Side-chain swaps in an antibody Fv designed against a bacterial integrase DNA-binding domain-containing protein

The target was an integrase DNA-binding domain-containing protein from bacteria, possibly a single domain of it: MLLQVARTTKPLTNIEVKQAKPKAKEFNLSDGDGLSLKVKPNSSKLWFFNYYRPHSKKRANLSFGSFPEIPLAQARSKRLDARGF

The starting Fv had a heavy chain (HC) and a light chain (LC), each numbered sequentially: VH: EVQLVESGGDLVKPGGSLKLSCAASGFTFSKRFMSWVRQTPDKRLEWVATISRLSTMIYYPDSVKGRFTISRDNAKNTLYLQMSSLKSEDSAMYYCARLMGFPYGPFDYWGQGTLVTVSA VL: DIVMTQSPSSLTVTAGEKVTMSCTSSQSLYNENQDDDLLTWYQQKPGQPPKVLIYWVDIRYSGVPDRFTGSGSGTDFTLTISSVQAEDLAVYYCQNGDIRRATFGGGTKLELK

A model of the two together, with the target as the first chain:
């Protein structure tokens, strides 16, 4: 319980990303610090970086592209890039 | 005070190459997305390229894709545009532009420009 | 590419008058990831580079006087100057602010009598 109470999202592994299976509804797998992989029912896997808009405090997303064209390591580099805002 | 100073504009023949530079000061260059935007002689504005802070996200319109390369050197606070296979349609004032500090923000500061003329 | 069309191409007005100008896009500027319409307005005075006035339809950039207002959605957008000042002599450009495919309108030139 202590690790779950204190936890942020555990980082994804390459295996988790590759082996993620589509479900009836789209869902996200989080890598933490704003990076997630959206898995669509049609099996598409899309990287997104979630952030808050500075003027409205609404959430928005920056797309980093698709897995496997953009592998996990590259998606993490784009997160580092985007987090510098 | 924010400053963006473009240089390297010149007269070149079709098919030629040219490298533009933009020296940045007065803000944390390494924390901003940067762009090139050009203004043609008929005063039309045209976006040319965008580069993220760490160069992992780079975008071009189809009109220059494959001919132009945007790059940056964060240690030198300098933005570059390498242009090749130049055409008369590339004649313009080239502006270095800073993006506002969030994704899809506007070009919130522009330099004074450097003039590129492509003619036989 | 999204074509941005501005009208009128030029306006001549008297200082103190209200001015409106139009920008239309060939496709909706709504971006679902940003949950907003990505329409930006720039002002370019003679001999100067453009300066941002309003971004995402109606958000004034810092330091822009409140006489400048933006409105619209989807494909139809308006810039309004409630009481034109002599310093507002410029060309005004609208822009599709999608950083992957930004395009500009042809401009509206504002002149004063």
């Amino acid at each position: 319980m202590l690790l779950q109470v204190a936890r942020t999202t555990k980082p994804l592994t390459n295996i988790e990303v590759k082996q993620a299976k589509p479900k009836a509804k789209e869902f996200n797998l989080s890598d933490g610090d704003g990076l997630s992989l959206k898995v669509k029912p049609n099996s598409s896997k899309l990287w997104f970086f979630n952030y808050y808009r500075p003027h409205s405090k609404k959430r928005a997303n920056l797309s980093f592209g698709s897995f496997p064209e953009i592998p996990l390591a590259q998606a993490r580099s784009k997160r580092l890039d985007a987090r510098g805002f | 005070e924010v400053q963006l100073v473009e240089s390297g504009g010149d007269l070149v023949k079709p098919g030629g190459s040219l490298k533009l530079s933009c020296a940045a000061s007065g803000f944390t260059f390494s924390k901003r997305f940067m762009s090139w935007v050009r203004q043609t002689p008929d005063k039309r504005l045209e976006w040319v390229a965008t580069i993220s802070r760490l160069s992992t996200m780079i975008y071009y319109p189809d009109s220059v894709k494959g001919r132009f390369t945007i790059s940056r050197d964060n240690a030198k606070n300098t933005l570059y545009l390498q242009m090749s296979s130049l055409k008369s349609e590339d004649s313009a004032m080239y502006y270095c532009a800073r993006l506002m500090g969030f994704p899809y923000g506007p070009f919130d500061y522009w330099g004074q420009g450097t003039l590129v003329t492509v003619s036989a | 590419d999204i074509v941005m069309t501005q009208s009128p191409s030029s306006l001549t007005v008297t200082a103190g008058e209200k001015v409106t100008m139009s920008c239309t896009s060939s496709q909706s500027l709504y971006n679902e990831n940003q949950d907003d319409d990505l329409l930006t307005w720039y002002q370019q005075k003679p001999g100067q580079p453009p300066k941002v006035l309003i971004y995402w339809v109606d958000i004034r950039y810092s330091g822009v006087p409140d006489r400048f207002t933006g409105s619209g959605s989807g494909t139809d957008f308006t810039l309004t100057i409630s009481s034109v000042q002599a310093e507002d002599l410029a060309v005004y450009y609208c822009q599709n602010g999608d950083i992957r495919r930004a395009t500009f309108g042809g401009g509206t030139k504002l002149e004063l009598k």

All structures and binding outcomes described here were computer predictions, not measurements.

Round 1 combined HC R53S/L54N with LC Q34H and gave a far poorer predicted binder. HC R53 and L54 had held target L80 and D81, while LC Q34 had hydrogen-bonded to target Y51, R53 and N61. The variant could not be placed reliably on the target, perhaps because two separate anchors were disturbed at once.

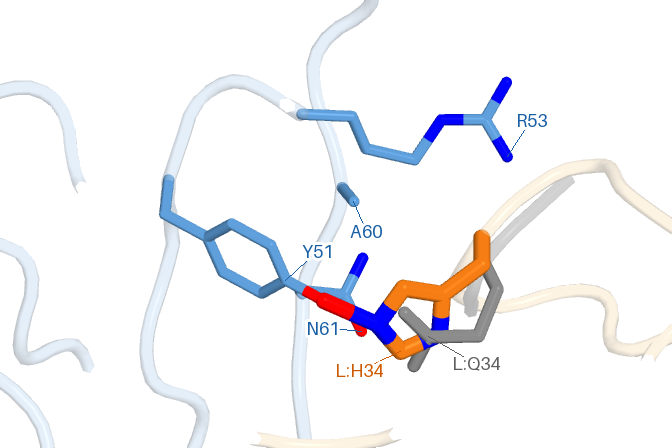
LC Q34H is shown with the old side chain in gray, the new one in orange, and target Y51, R53, A60 and N61 in blue. These views use one predicted model apiece and draw its polar contacts as dashes; the text counts only contacts that most of the models share.

In round 2, HC S52Y/F102L with LC W56L was predicted to weaken binding greatly, again leaving no dependable model of the complex. HC S52 had hydrogen-bonded to target D81, HC F102 had rested on target P54, and LC W56 on target R53. A tyrosine may not have fitted in the small serine's place, but that swap was not tested alone.

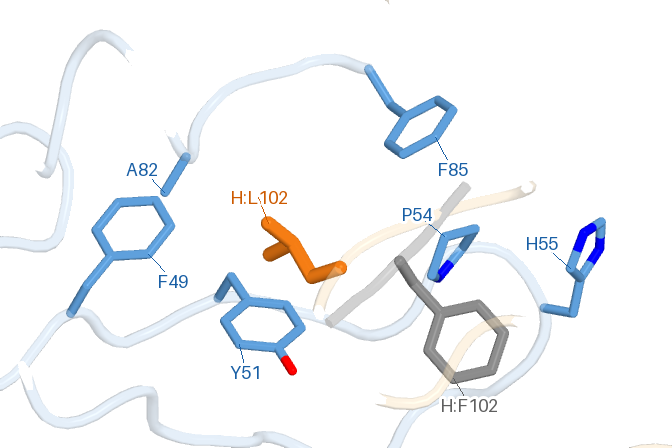
HC F102L is shown near target F49, Y51, P54 and F85.

Round 3 tested HC Y104F alone, which was computed to be unfavorable. Both rings lay against target L62, so the contacts did not explain the cost of removing the hydroxyl.

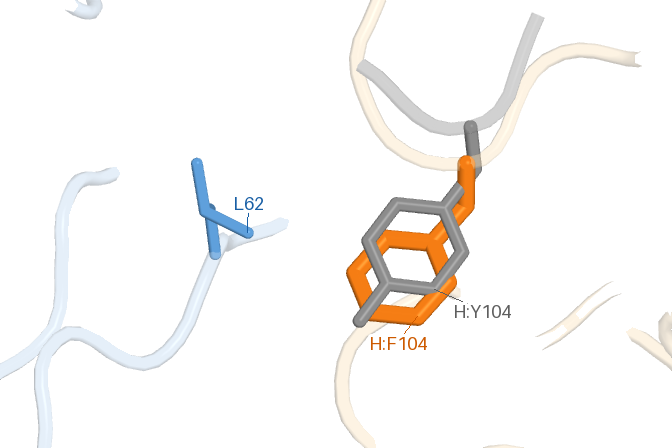
HC Y104F is shown beside target L62.

With HC M57L in round 4, the modelled interaction became much weaker. Methionine had touched target F64 and D81, whereas leucine kept F64 but exchanged D81 for K78. Both side chains are hydrophobic, suggesting that the longer, unbranched shape of methionine mattered here.

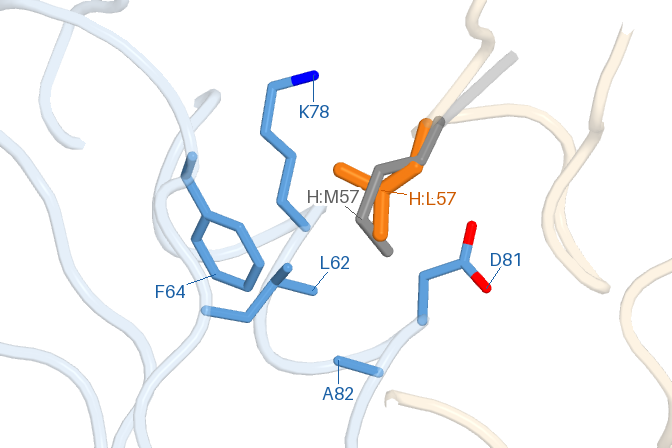
HC M57L is shown among target F64, K78 and D81.

Round 5, LC D36N, produced a poorer predicted binder. The aspartate had formed a salt bridge with target R53, while the similarly sized but neutral asparagine found no lasting partner, which pointed to a need for the charge. The backbone hydrogen bond from LC Q34 to target R53 also disappeared, as did the contact of HC P103 with target F85.

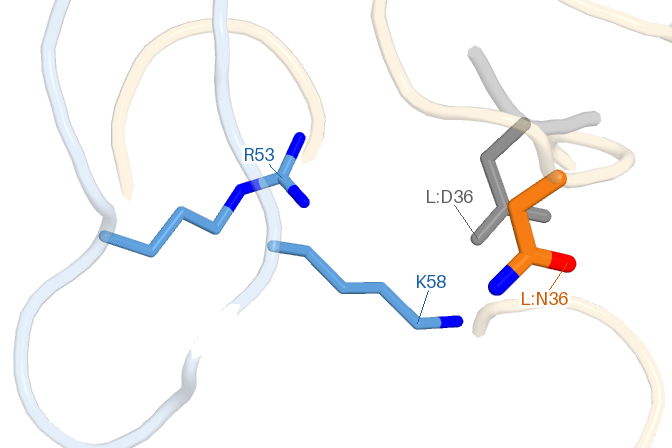
LC D36N is shown with target R53 and K58.

Round 6 introduced HC T56L/F102A/Y104F and was predicted to weaken binding. HC L56 kept the backbone hydrogen bonds to target K78 and D81 but lacked the threonine hydroxyl that had also bonded to D81. HC A102 gave up target P54, and HC F104 moved from target L62 to Y51 and P54. The penalty could not be assigned to one swap.

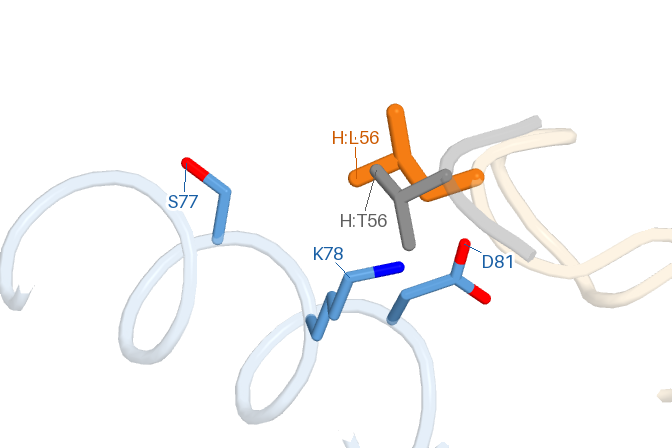
HC T56L is shown against target S77, K78 and D81.

In round 7, HC P103S with LC N33G/Q34F/Y55H was computed to be strongly unfavorable. HC S103 offered a hydrogen bond to target Y51 in place of proline's packing against target Y51, L62 and F85. LC positions 33 and 34 lost their hydrogen bonds, and LC position 55 lost touch with target H55. The Fv shifted and the LC D36 salt bridge broke. The starting Fv remained the best design so far.

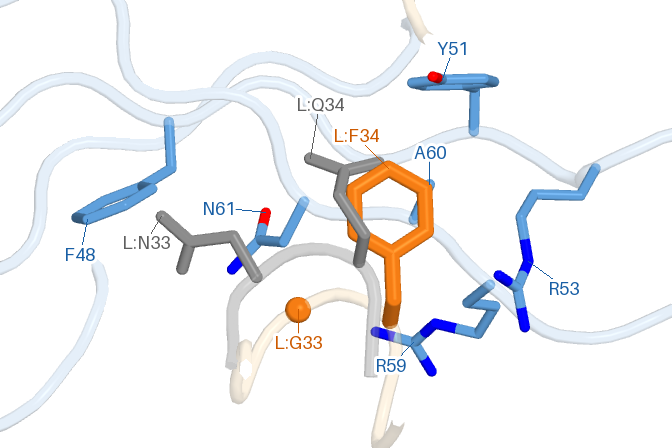
LC N33G/Q34F is shown near target Y51, R53, A60 and N61.

Round 8 paired HC P103F with LC D35S/R100Y and gave a better predicted binder. HC F103 kept proline's partners and also reached target F49 and A82, plausibly filling this hydrophobic patch more fully. LC Y100 lay against target L62 and hydrogen-bonded to the backbone of target S63, where arginine had made no stable contact. These gains apparently outweighed the lost salt bridge between LC D35 and target K58. All three swaps were carried forward.

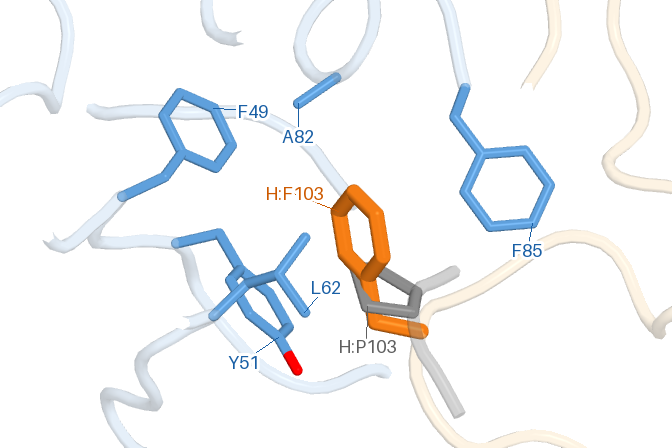
HC P103F is shown among target F49, Y51, L62, A82 and F85.

In round 9, HC F102N/Y104F with LC N31S made the modelled interaction weaker than in the round 8 design. HC N102 left target P54 and only grazed A82, while HC F104 moved from target L62 to Y51 and P54. HC F33 and R53 both lost target F85. LC position 31 had no steady partner before or after, so the HC rearrangement seemed the likelier cause.

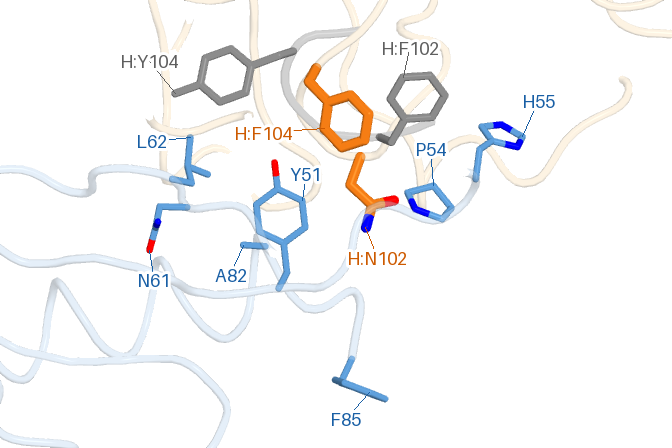
HC F102N/Y104F is shown with target Y51, P54, L62 and A82.

Round 10, HC M57L/M100Y with LC S35D, yielded a far poorer predicted binder that sat differently on the target. HC L57 again lacked methionine's contact with target D81, and HC Y100 engaged nothing consistently. Restoring LC D35 did not restore its salt bridge. Given round 4, the leucine probably contributed to the loss.

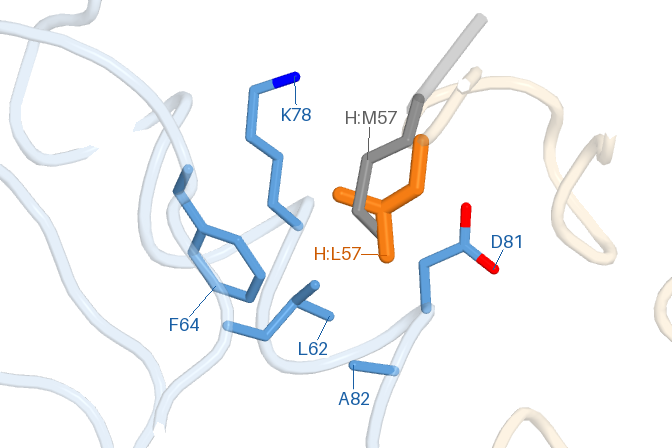
HC M57L is shown near target L62, F64, K78, D81 and A82.

Round 11 combined HC G101Y/Y104F/G105S with LC G97D and was predicted to strengthen binding. HC Y101 placed a ring against target P54, and the neighboring HC F102 gained contacts with target F49, Y51 and L62. HC F104 stayed on target L62, while HC S105 and LC D97 made no lasting target contact. Since HC Y104F alone had been unfavorable, the new packing at HC positions 101 and 102 was a more plausible source of the gain, though it was not isolated. This variant became the best design so far.

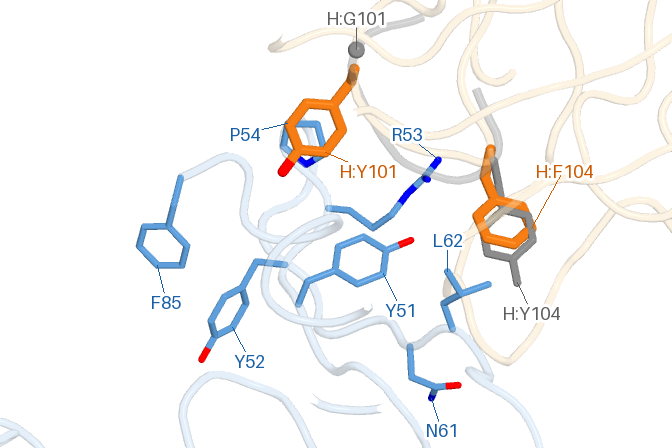
HC G101Y/Y104F is shown with target Y51, P54, L62 and F85.

In round 12, HC S55H/T56N/Y59W with LC L38F was computed to be highly unfavorable. HC H55 lost the backbone hydrogen bond to target D81, and HC W59 lost tyrosine's faint contact with target L62 and S63. However, HC N56 preserved threonine's hydrogen bonds and LC F38 gained packing against target R53, so the contacts accounted poorly for so large a drop.

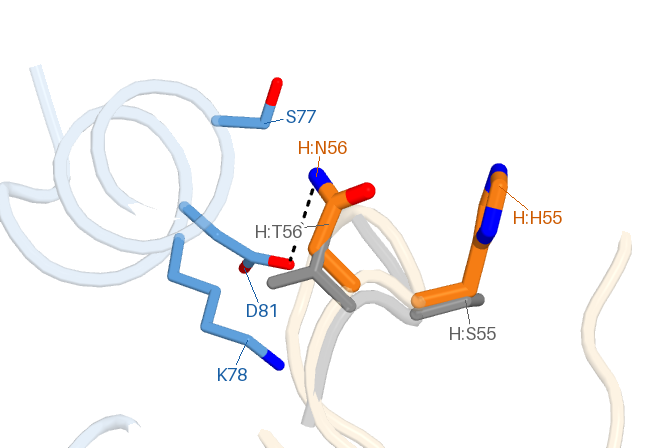
HC S55H/T56N is shown beside target S77, K78 and D81.

Round 13 applied HC F102N alone to the round 11 design, and the modelled interaction became stronger. The asparagine settled against target F85, giving up phenylalanine's contacts with target F49, Y51, L62 and A82. HC F103 regained target F49 and Y51, and HC R32 reached target F85. The two adjacent phenylalanines may have been competing for one patch. The same swap had been part of the unfavorable set in round 9, when HC Y101 was not yet there to cover target P54, so its value probably depended on its neighbors. HC N102 was kept.

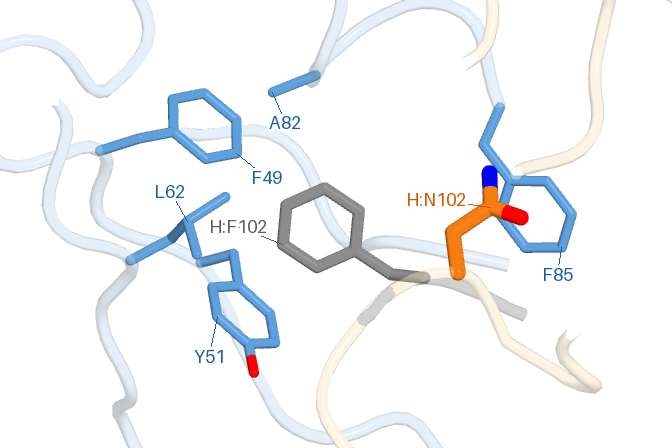
HC F102N is shown among target F49, Y51, L62, A82 and F85.

Round 14, HC F33I/L54P/M100D, was predicted to weaken binding sharply, and no reliable bound arrangement emerged. HC L54 had lain against target L80 and D81 and bonded to D81 through its backbone. Proline has no backbone NH to donate, which could have disrupted that grip. HC F33 and M100 had only brushed the target, although replacing them might have altered the loops' shape.

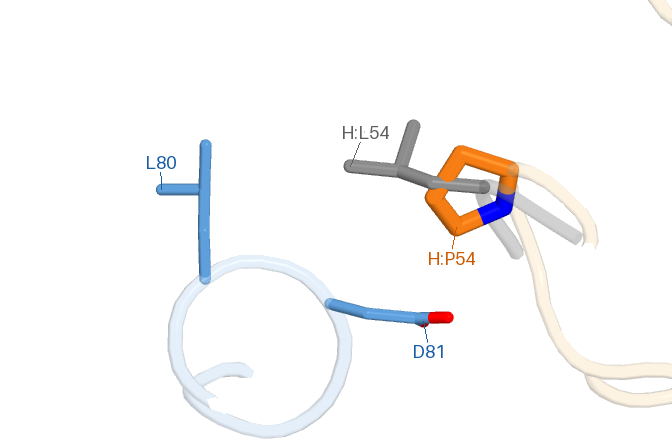
HC L54P is shown next to target L80 and D81.

In round 15, HC R32Y/N102F/F104Y gave a poorer predicted binder than the round 13 design. HC Y32 lost arginine's contact with target F85, HC F102 touched target Y51 and F85, and HC Y104 kept target L62 but lacked the backbone hydrogen bond to target R53. LC S35 also let go of target K58 and R59. The result agreed with round 13, although the three effects could not be separated.

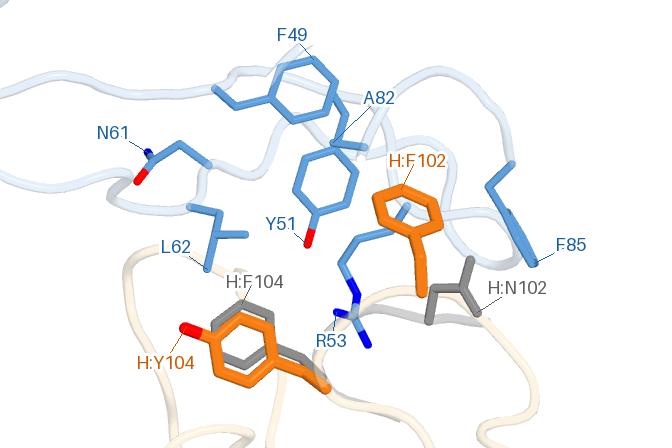
HC N102F/F104Y is shown with target Y51, R53, L62 and F85.

The round 13 design was the best overall and a far better predicted binder than the starting Fv: VH: EVQLVESGGDLVKPGGSLKLSCAASGFTFSKRFMSWVRQTPDKRLEWVATISRLSTMIYYPDSVKGRFTISRDNAKNTLYLQMSSLKSEDSAMYYCARLMYNFFSPFDYWGQGTLVTVSA VL: DIVMTQSPSSLTVTAGEKVTMSCTSSQSLYNENQSDDLLTWYQQKPGQPPKVLIYWVDIRYSGVPDRFTGSGSGTDFTLTISSVQAEDLAVYYCQNDDIYRATFGGGTKLELK

It carried HC G101Y/F102N/P103F/Y104F/G105S and LC D35S/G97D/R100Y, and its interface was modelled with confidence.

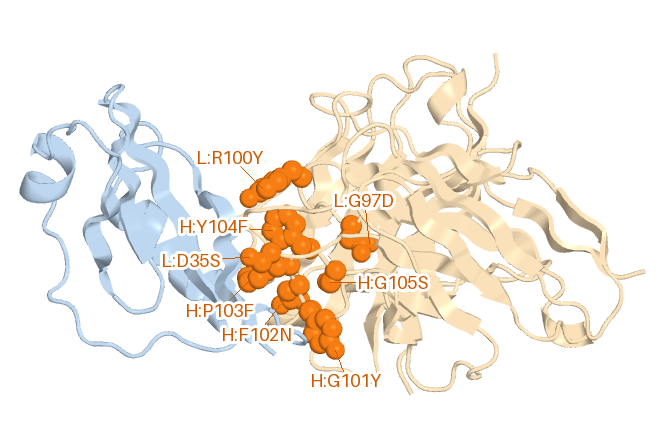
The final complex is shown with the target in pale blue, the Fv in pale orange, and side chains that differ from the start as orange spheres.

Taken together, the predictions favored an aromatic center between two largely polar anchors. In the center, HC F103 covered target F49, Y51, L62 and A82, HC Y101 covered target P54, and HC F104 and LC Y100 met target L62. With those rings present, the smaller asparagine was preferred to phenylalanine at HC position 102. One anchor was HC residues 52 to 56, which surrounded D81 on the target helix with backbone hydrogen bonds and the small hydroxyl side chains of HC S52 and T56, backed by the flexible HC M57. The other joined LC N33 and Q34 to target N61 and Y51 through hydrogen bonds, and set the acidic LC D36 and aromatic LC W56 against target R53.

The predictions disfavored leucine at HC position 57 and removal of the charge at LC position 36. Phenylalanine at HC position 104 was unfavorable by itself and was retained only alongside other changes to its loop. On the less direct evidence of combined swaps, they also argued against proline or bulky rings within HC residues 52 to 55, and against replacing the amide of LC Q34 with a ring.